How does an antibody grip a patch of loops and short helices where acidic and basic side chains mingle with exposed backbone? Polar groups that give up water need well-placed partners in return. The target here is an Lcl C-terminal domain-containing protein from unclassified Limnohabitans.

Target: MLKSMFKILTVSALPLLLLAGCERYESLPQCSSFLDTGHPVTLQLDPNGSALDKAEGLRWYRCSAGQRFSNAQCVGDAIELPRQEALAYATEFAARAGQPWRLPTVGEMATLKQDHCTNPALDTRVFPSIQITNYWTSSTSLNGPSMGCTVYTFNGNSICKEVVTQKRPFLLVMDAKP

Starting antibody Fv: VH: QVQLQESGPGLVAPSQSLSITCTVSGFFLEENQMNWVRQPPGKGLEWLGMIGVRGITAYNSALKSRLSISKDNSKSQVFLKMNSLHTDDTARYYCARLSGSKLLYWGQGTTVTVSS VL: DIVLTQSPASLSASVGETVTITCRASGNVKSLLAWYQQKQGKSPQLLVYYAKHLEDGVPSRFSGSGSGTQYSLKINSLQPDDFGSYYCQHSYDGITFGGGTKLEIK

Predicted complex (target, then binder):
Amino acid sequence: MLKSMFKILTVSALPLLLLAGCERYESLPQCSSFLDTGHPVTLQLDPNGSALDKAEGLRWYRCSAGQRFSNAQCVGDAIELPRQEALAYATEFAARAGQPWRLPTVGEMATLKQDHCTNPALDTRVFPSIQITNYWTSSTSLNGPSMGCTVYTFNGNSICKEVVTQKRPFLLVMDAKP
Amino acid sequence: QVQLQESGPGLVAPSQSLSITCTVSGFFLEENQMNWVRQPPGKGLEWLGMIGVRGITAYNSALKSRLSISKDNSKSQVFLKMNSLHTDDTARYYCARLSGSKLLYWGQGTTVTVSS
Amino acid sequence: DIVLTQSPASLSASVGETVTITCRASGNVKSLLAWYQQKQGKSPQLLVYYAKHLEDGVPSRFSGSGSGTQYSLKINSLQPDDFGSYYCQHSYDGITFGGGTKLEIK
Repeated sequence: MLKSMFKILTVSALPLLLLAGCERYESLPQCSSFLDTGHPVTLQLDPNGSALDKAEGLRWYRCSAGQRFSNAQCVGDAIELPRQEALAYATEFAARAGQPWRLPTVGEMATLKQDHCTNPALDTRVFPSIQITNYWTSSTSLNGPSMGCTVYTFNGNSICKEVVTQKRPFLLVMDAKP
Repeated sequence: QVQLQESGPGLVAPSQSLSITCTVSGFFLEENQMNWVRQPPGKGLEWLGMIGVRGITAYNSALKSRLSISKDNSKSQVFLKMNSLHTDDTARYYCARLSGSKLLYWGQGTTVTVSS
Repeated sequence: DIVLTQSPASLSASVGETVTITCRASGNVKSLLAWYQQKQGKSPQLLVYYAKHLEDGVPSRFSGSGSGTQYSLKINSLQPDDFGSYYCQHSYDGITFGGGTKLEIK
């Protein structure tokens, strides 16, 4: 019924109903469905639960912090922390692992963003248990010390007005050797 | 609105250096890999190199010893420098933004002629 | 470095014909292959990414196919606007372009 009324649009410009922002935008598909149609995995997946981005010199842990990678899946619950505690967690994790794991910056998270799909806008073949929520980054906010930057994994966009006491999950990344 | 614009010297003598600036708007260099591509007159596209989100560079192996790519995130500018110019370096020079694994956004390019 | 070899280097065709351009890689590029159209005096424009997926706004008469080391761009029912140069490009372990194919009206 509403679809047939679109033909009236050229005549009356039914302004409040049709022009009232009946937004005729194409919603993007879910990335799991979109990428399942022959899109290659662009990161090099390792059996130890890491993924290498050779172009950016980054190695990602494939699970949210607090989860363990086992049998191509992420086991356990993701840890959700205020920003300072997330940074401290990564420092302690790096020390225990003997590897320089850390929180990613907004720019580093942006390298994971998918352009043609959402919900989440990340490749779940690389991050099989990624939550659809705001993830902490190590980037500082220009909105003052009580704010931090997150990436909203639904669409992959950054938000730098997150109150630092909010409990959020986070990813771990390290520099890959040059 | 994504925009890229190259600005270069036009005419340069052999053995000197080339410097080209790509000025961008509508996106952040901190979040996007940038690439340089050239095209000699009547010839194909040749990738020159890239600068990544973190400032890591990679270069065309045949030209690597003569190329330097840098950027200034605060000015939204990417820089290409090429030393020891030859007449064969005459080309149109483009900057392009990588999106996924594809070069989706291109500048108009700037022509550089290397001539004595 | 992976080398991309396009063929043919040039091609003459009439409006309404169907043409195929090939791109052979010297090593497996894992379908990380794109196709570009360049009209004279213009910047390259993306047509196909990941070997077979059309960029938004590209007419459906364009199609890409292939995997591994062999890739093709097919243009059905050529239109006057399709004449120009075509390039393949891989992004597996760096970036390289093919030598190009010039498509001319017959």

The complexes are computer models, and every binding outcome is predicted from them rather than measured. Numbering runs sequentially along each chain. Antibody residues are marked VH or VL; unmarked residues belong to the target. Each candidate is compared with the parent, the best design so far.

## Candidate 1

What does VL p.Leu32Ile do in CDR-L1?

Prediction: Computed binding goes up, and this becomes the parent. Leucine rests against Pro40; isoleucine also reaches Thr42. Its branching may fit better, though the added contact need not be the cause.

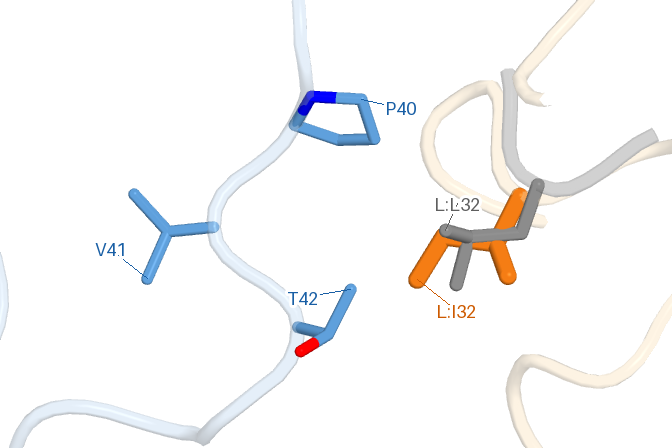
VL p.Leu32Ile beside Pro40, Val41 and Thr42, with the old side chain gray, the new one orange and target residues blue. Dashes in these pictures mark polar contacts in a single prediction; only those that persist from model to model count as bonds in the text.

## Candidate 2

How does VH p.Ile56Arg fare in CDR-H2?

Prediction: It is predicted to bind better and is kept. Isoleucine only grazes Ala55, Glu56 and Gly57, whereas arginine lies against Glu56 and hydrogen-bonds to the Ala55 backbone. Longer reach may help, outweighing contacts lost by VH Met50 and VH Arg54.

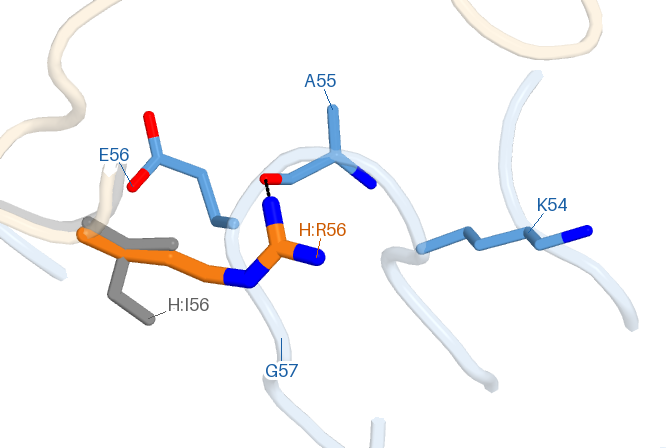
VH p.Ile56Arg with Lys54, Ala55, Glu56 and Gly57.

## Candidate 3

What follows from pairing VH p.Glu31Asp in CDR-H1 with VH p.Gly100Thr in CDR-H3?

Prediction: Computed binding drops sharply, so the parent stays. The shorter aspartate largely loses glutamate's packing on Ala110. Threonine hydrogen-bonds to Asp115, which glycine hardly reaches, and VH Lys102 gains a bond to His116. Either substitution could be responsible.

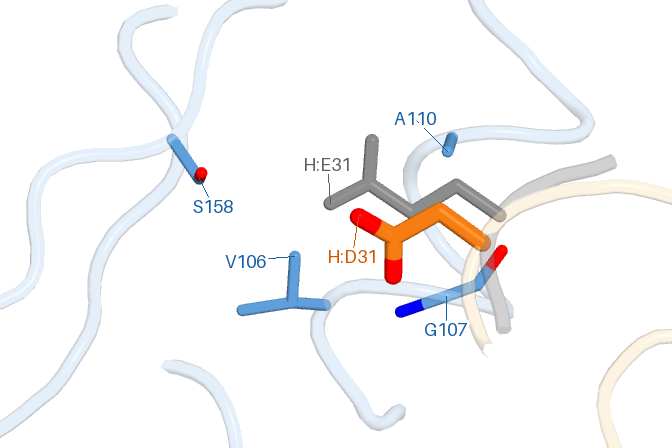
VH p.Glu31Asp with Val106, Gly107, Ala110 and Ser158.

## Candidate 4

What about VH p.Gly100Asn alone?

Prediction: Computed binding rises, giving a new parent. Asparagine settles against Asp115 and hydrogen-bonds to the backbone of Lys113 and Asp115. Its amide probably satisfies exposed backbone groups that glycine leaves unpaired.

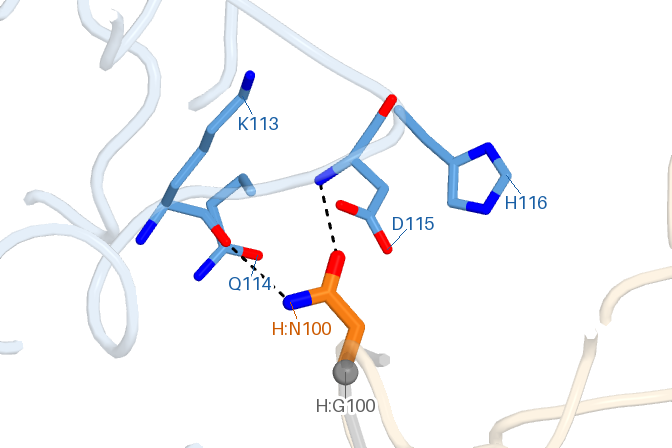
VH p.Gly100Asn with Lys113, Gln114, Asp115 and His116.

## Candidate 5

How does CDR-H2 respond to VH p.Gly52Lys?

Prediction: The candidate is predicted to bind far worse and is dropped. Lysine presses against Glu56, which glycine only skims. VH Arg56 trades packing for backbone hydrogen bonds, and VH Lys102 loses its salt bridge to Asp115. The added bulk may displace the antibody.

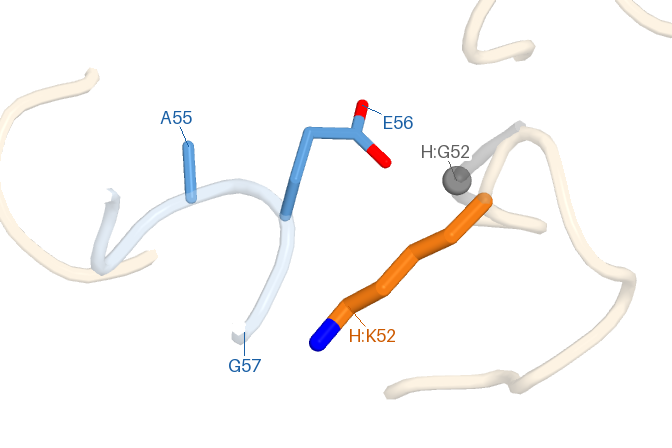
VH p.Gly52Lys with Ala55, Glu56 and Gly57.

## Candidate 6

What happens with VL p.Ser31Thr in CDR-L1 plus VL p.Asp93Glu in CDR-L3?

Prediction: Computed binding holds about level, and the parent stands. Threonine, like serine, only brushes Pro40. Glutamate loses aspartate's salt bridge to Lys54 and finds no stable partner, suggesting that this bridge is dispensable in the pair tested.

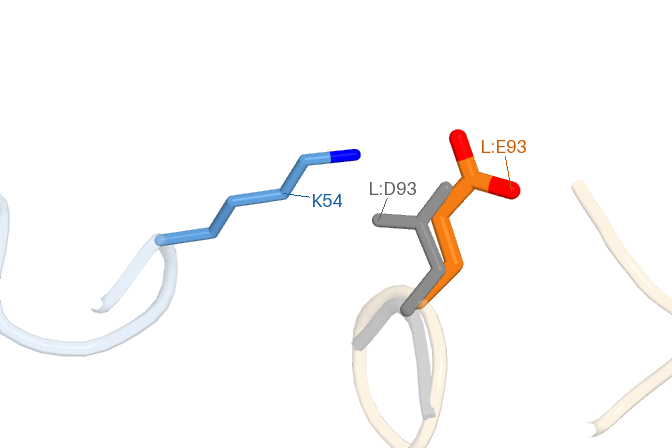
VL p.Asp93Glu with Lys54.

## Candidate 7

What is the effect of VH p.Arg54Ile in CDR-H2?

Prediction: Computed binding goes down, so arginine stays. Isoleucine still packs against Glu108 but cannot form arginine's salt bridges to Glu108 and Asp175. These apparently matter more than relieving repulsion from nearby Arg102.

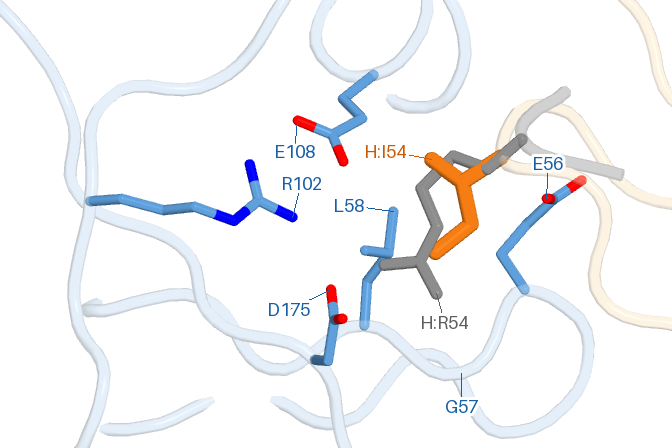
VH p.Arg54Ile with Glu56, Gly57, Leu58, Arg102, Glu108 and Asp175.

## Candidate 8

What does VL p.His53Asn do in CDR-L2?

Prediction: Computed binding barely moves, and the parent is retained. Histidine lies against Thr37 and His39. Asparagine leaves Thr37 but hydrogen-bonds to His39 and the Gly38 backbone, perhaps an even exchange.

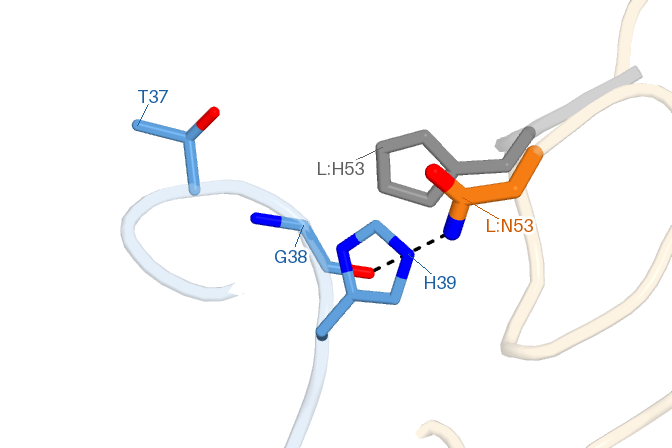
VL p.His53Asn with Thr37, Gly38 and His39.

## Candidate 9

How do VH p.Arg56Leu and VL p.Ser31Leu fare together?

Prediction: They are predicted to bind about as well as the parent, and neither is kept. VH Leu56 retains arginine's contact with Glu56 but not Gly57, while VL Leu31 packs on Pro40, which serine hardly touches. Positive charge may be unnecessary at VH 56, or a gain could mask a loss.

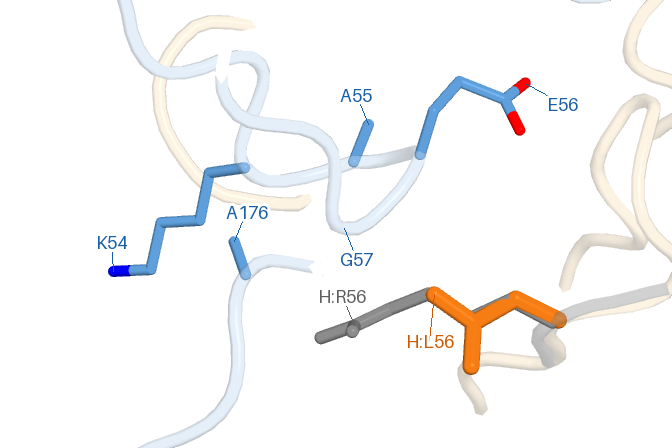
VH p.Arg56Leu with Lys54, Ala55, Glu56, Gly57 and Ala176.

## Candidate 10

What comes of VH p.Val53Ala in CDR-H2?

Prediction: Computed binding falls steeply, and valine stays. Valine nestles among Glu56, Gly107, Glu108 and Thr111, with its backbone hydrogen-bonded to Glu56. Alanine loses that bond and scarcely meets the surface, so valine's methyl groups probably fill a hollow and steady the loop.

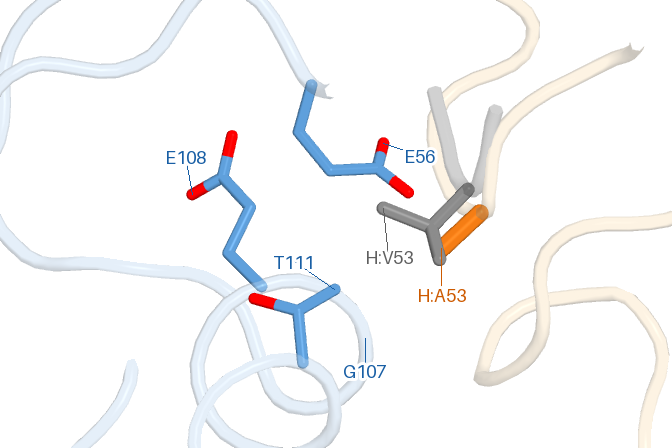
VH p.Val53Ala with Glu56, Gly107, Glu108 and Thr111.

## Candidate 11

How does VH p.Arg54Leu compare with the parent?

Prediction: It is predicted to bind much worse and is discarded. Leucine keeps the packing on Glu108 but forfeits the salt bridges, and VH Arg56 slips off Glu56. Lost charge again seems the likely cause, though the contacts do not explain why leucine costs more than isoleucine.

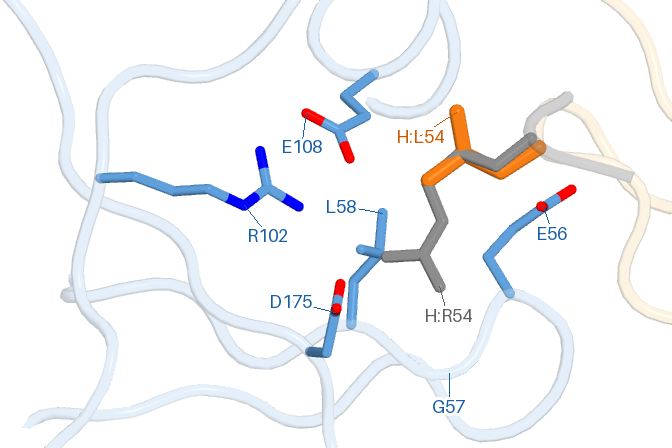
VH p.Arg54Leu with Glu56, Gly57, Leu58, Arg102, Glu108 and Asp175.

## Candidate 12

What does the opposite charge to lysine do, in VH p.Gly52Asp?

Prediction: Computed binding goes far down, and glycine remains. The model cannot place this candidate reliably, so its contacts are unknown. Repulsion from Glu56 is possible, but the losses with both charges suggest a need for glycine's small size or backbone flexibility.

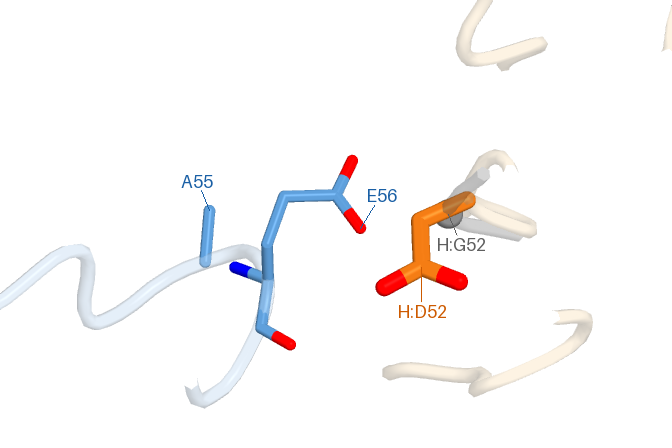
VH p.Gly52Asp laid onto the parent's pose, with Ala55 and Glu56.

## Candidate 13

What results from VL p.His53Glu in CDR-L2 with VL p.Tyr92Asp in CDR-L3?

Prediction: The pair is predicted to bind better, and both enter the parent. Glutamate trades histidine's Thr37 contact for Phe34 and adds a hydrogen bond to His39. Where tyrosine has no lasting contact, aspartate takes over the Lys54 salt bridge from VL Asp93, which now simply rests against that lysine. Both acids plausibly suit their partners, but neither is tested alone.

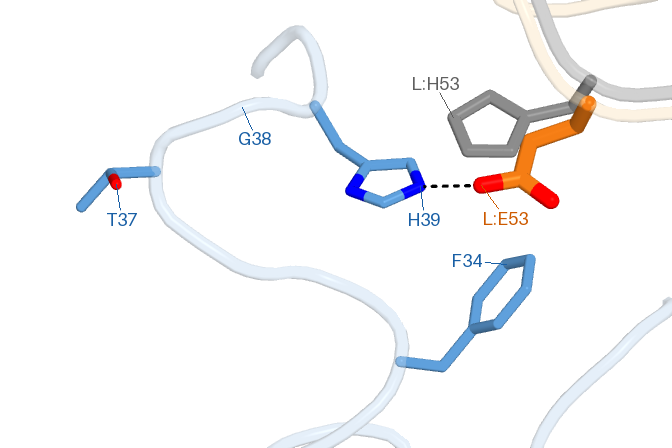
VL p.His53Glu with Phe34, Thr37, Gly38 and His39.

## Candidate 14

How does VL p.Lys52Arg fare in CDR-L2?

Prediction: Computed binding is essentially unchanged, so lysine stays. Lysine only skirts Gly38 and His39, while arginine hydrogen-bonds to the Gly38 backbone. Elsewhere VH Lys102 loses its bond to His116, possibly cancelling any gain.

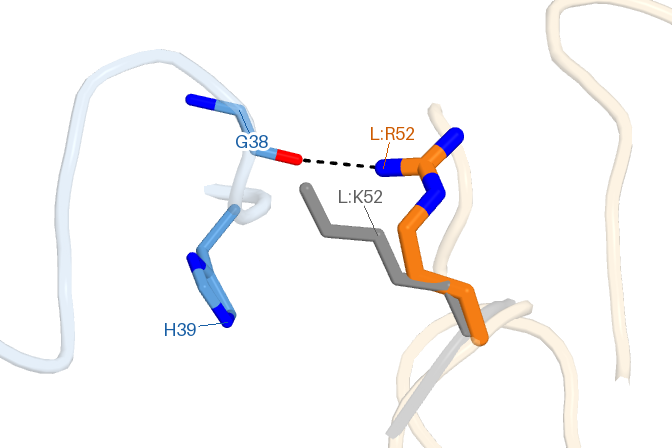
VL p.Lys52Arg with Gly38 and His39.

## Candidate 15

What does VL p.Ile32Asn do in CDR-L1?

Prediction: Little changes in computed binding, and the parent is kept. Asparagine stays against Pro40 but loses Thr42. Neither that contact nor a nonpolar side chain seems essential, leaving isoleucine's advantage over leucine unexplained.

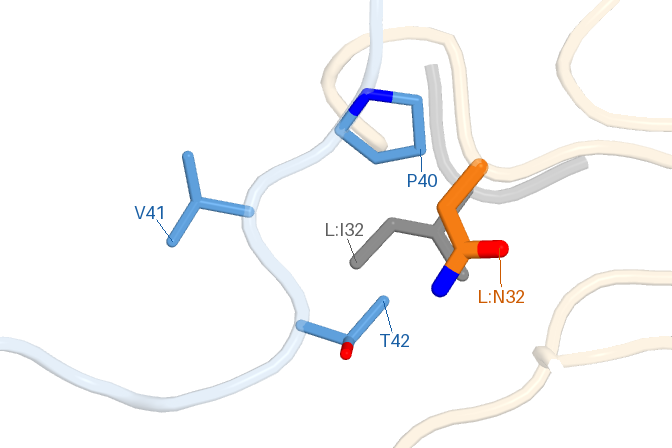
VL p.Ile32Asn with Pro40, Val41 and Thr42.

## What the target wants

Candidate 13 is the best overall and is predicted to bind far better than the start. It carries VH p.Ile56Arg and p.Gly100Asn, with VL p.Leu32Ile, p.His53Glu and p.Tyr92Asp.

Final design: VH: QVQLQESGPGLVAPSQSLSITCTVSGFFLEENQMNWVRQPPGKGLEWLGMIGVRGRTAYNSALKSRLSISKDNSKSQVFLKMNSLHTDDTARYYCARLSNSKLLYWGQGTTVTVSS VL: DIVLTQSPASLSASVGETVTITCRASGNVKSILAWYQQKQGKSPQLLVYYAKELEDGVPSRFSGSGSGTQYSLKINSLQPDDFGSYYCQHSDDGITFGGGTKLEIK

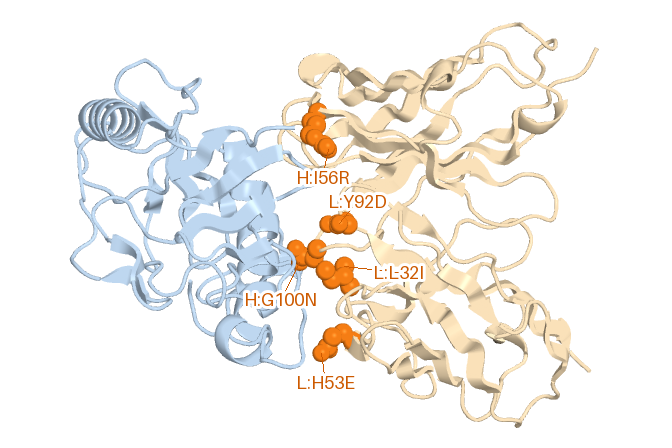
The whole final complex, with the target pale blue, the antibody pale orange and side chains that differ from the start as orange spheres.

In CDR-H2, the predictions favor glycine at VH 52, valine's bulk at VH 53 against Glu56 and Thr111, and arginine at VH 54 to pair with Glu108. Arginine also suits VH 56, though its charge may be optional. In CDR-H3, they favor asparagine's amide at VH 100 for the Lys113 and Asp115 backbone, flanked by the untested VH Ser99 and VH Lys102, which also engage Asp115.

VL appears more tolerant. The models favor isoleucine or asparagine at VL 32 against Pro40 and, as a pair, acids at VL 53 and VL 92 facing His39 and Lys54. The untested VL Tyr49 and VL Tyr50 supply aromatic packing around Phe34, His116, His39 and Pro40.

The predictions argue against charged side chains at VH 52, shrinking VH 53, aliphatic replacements at VH 54, and combining VH Asp31 with VH Thr100. An added hydrogen bond does not by itself ensure better computed binding.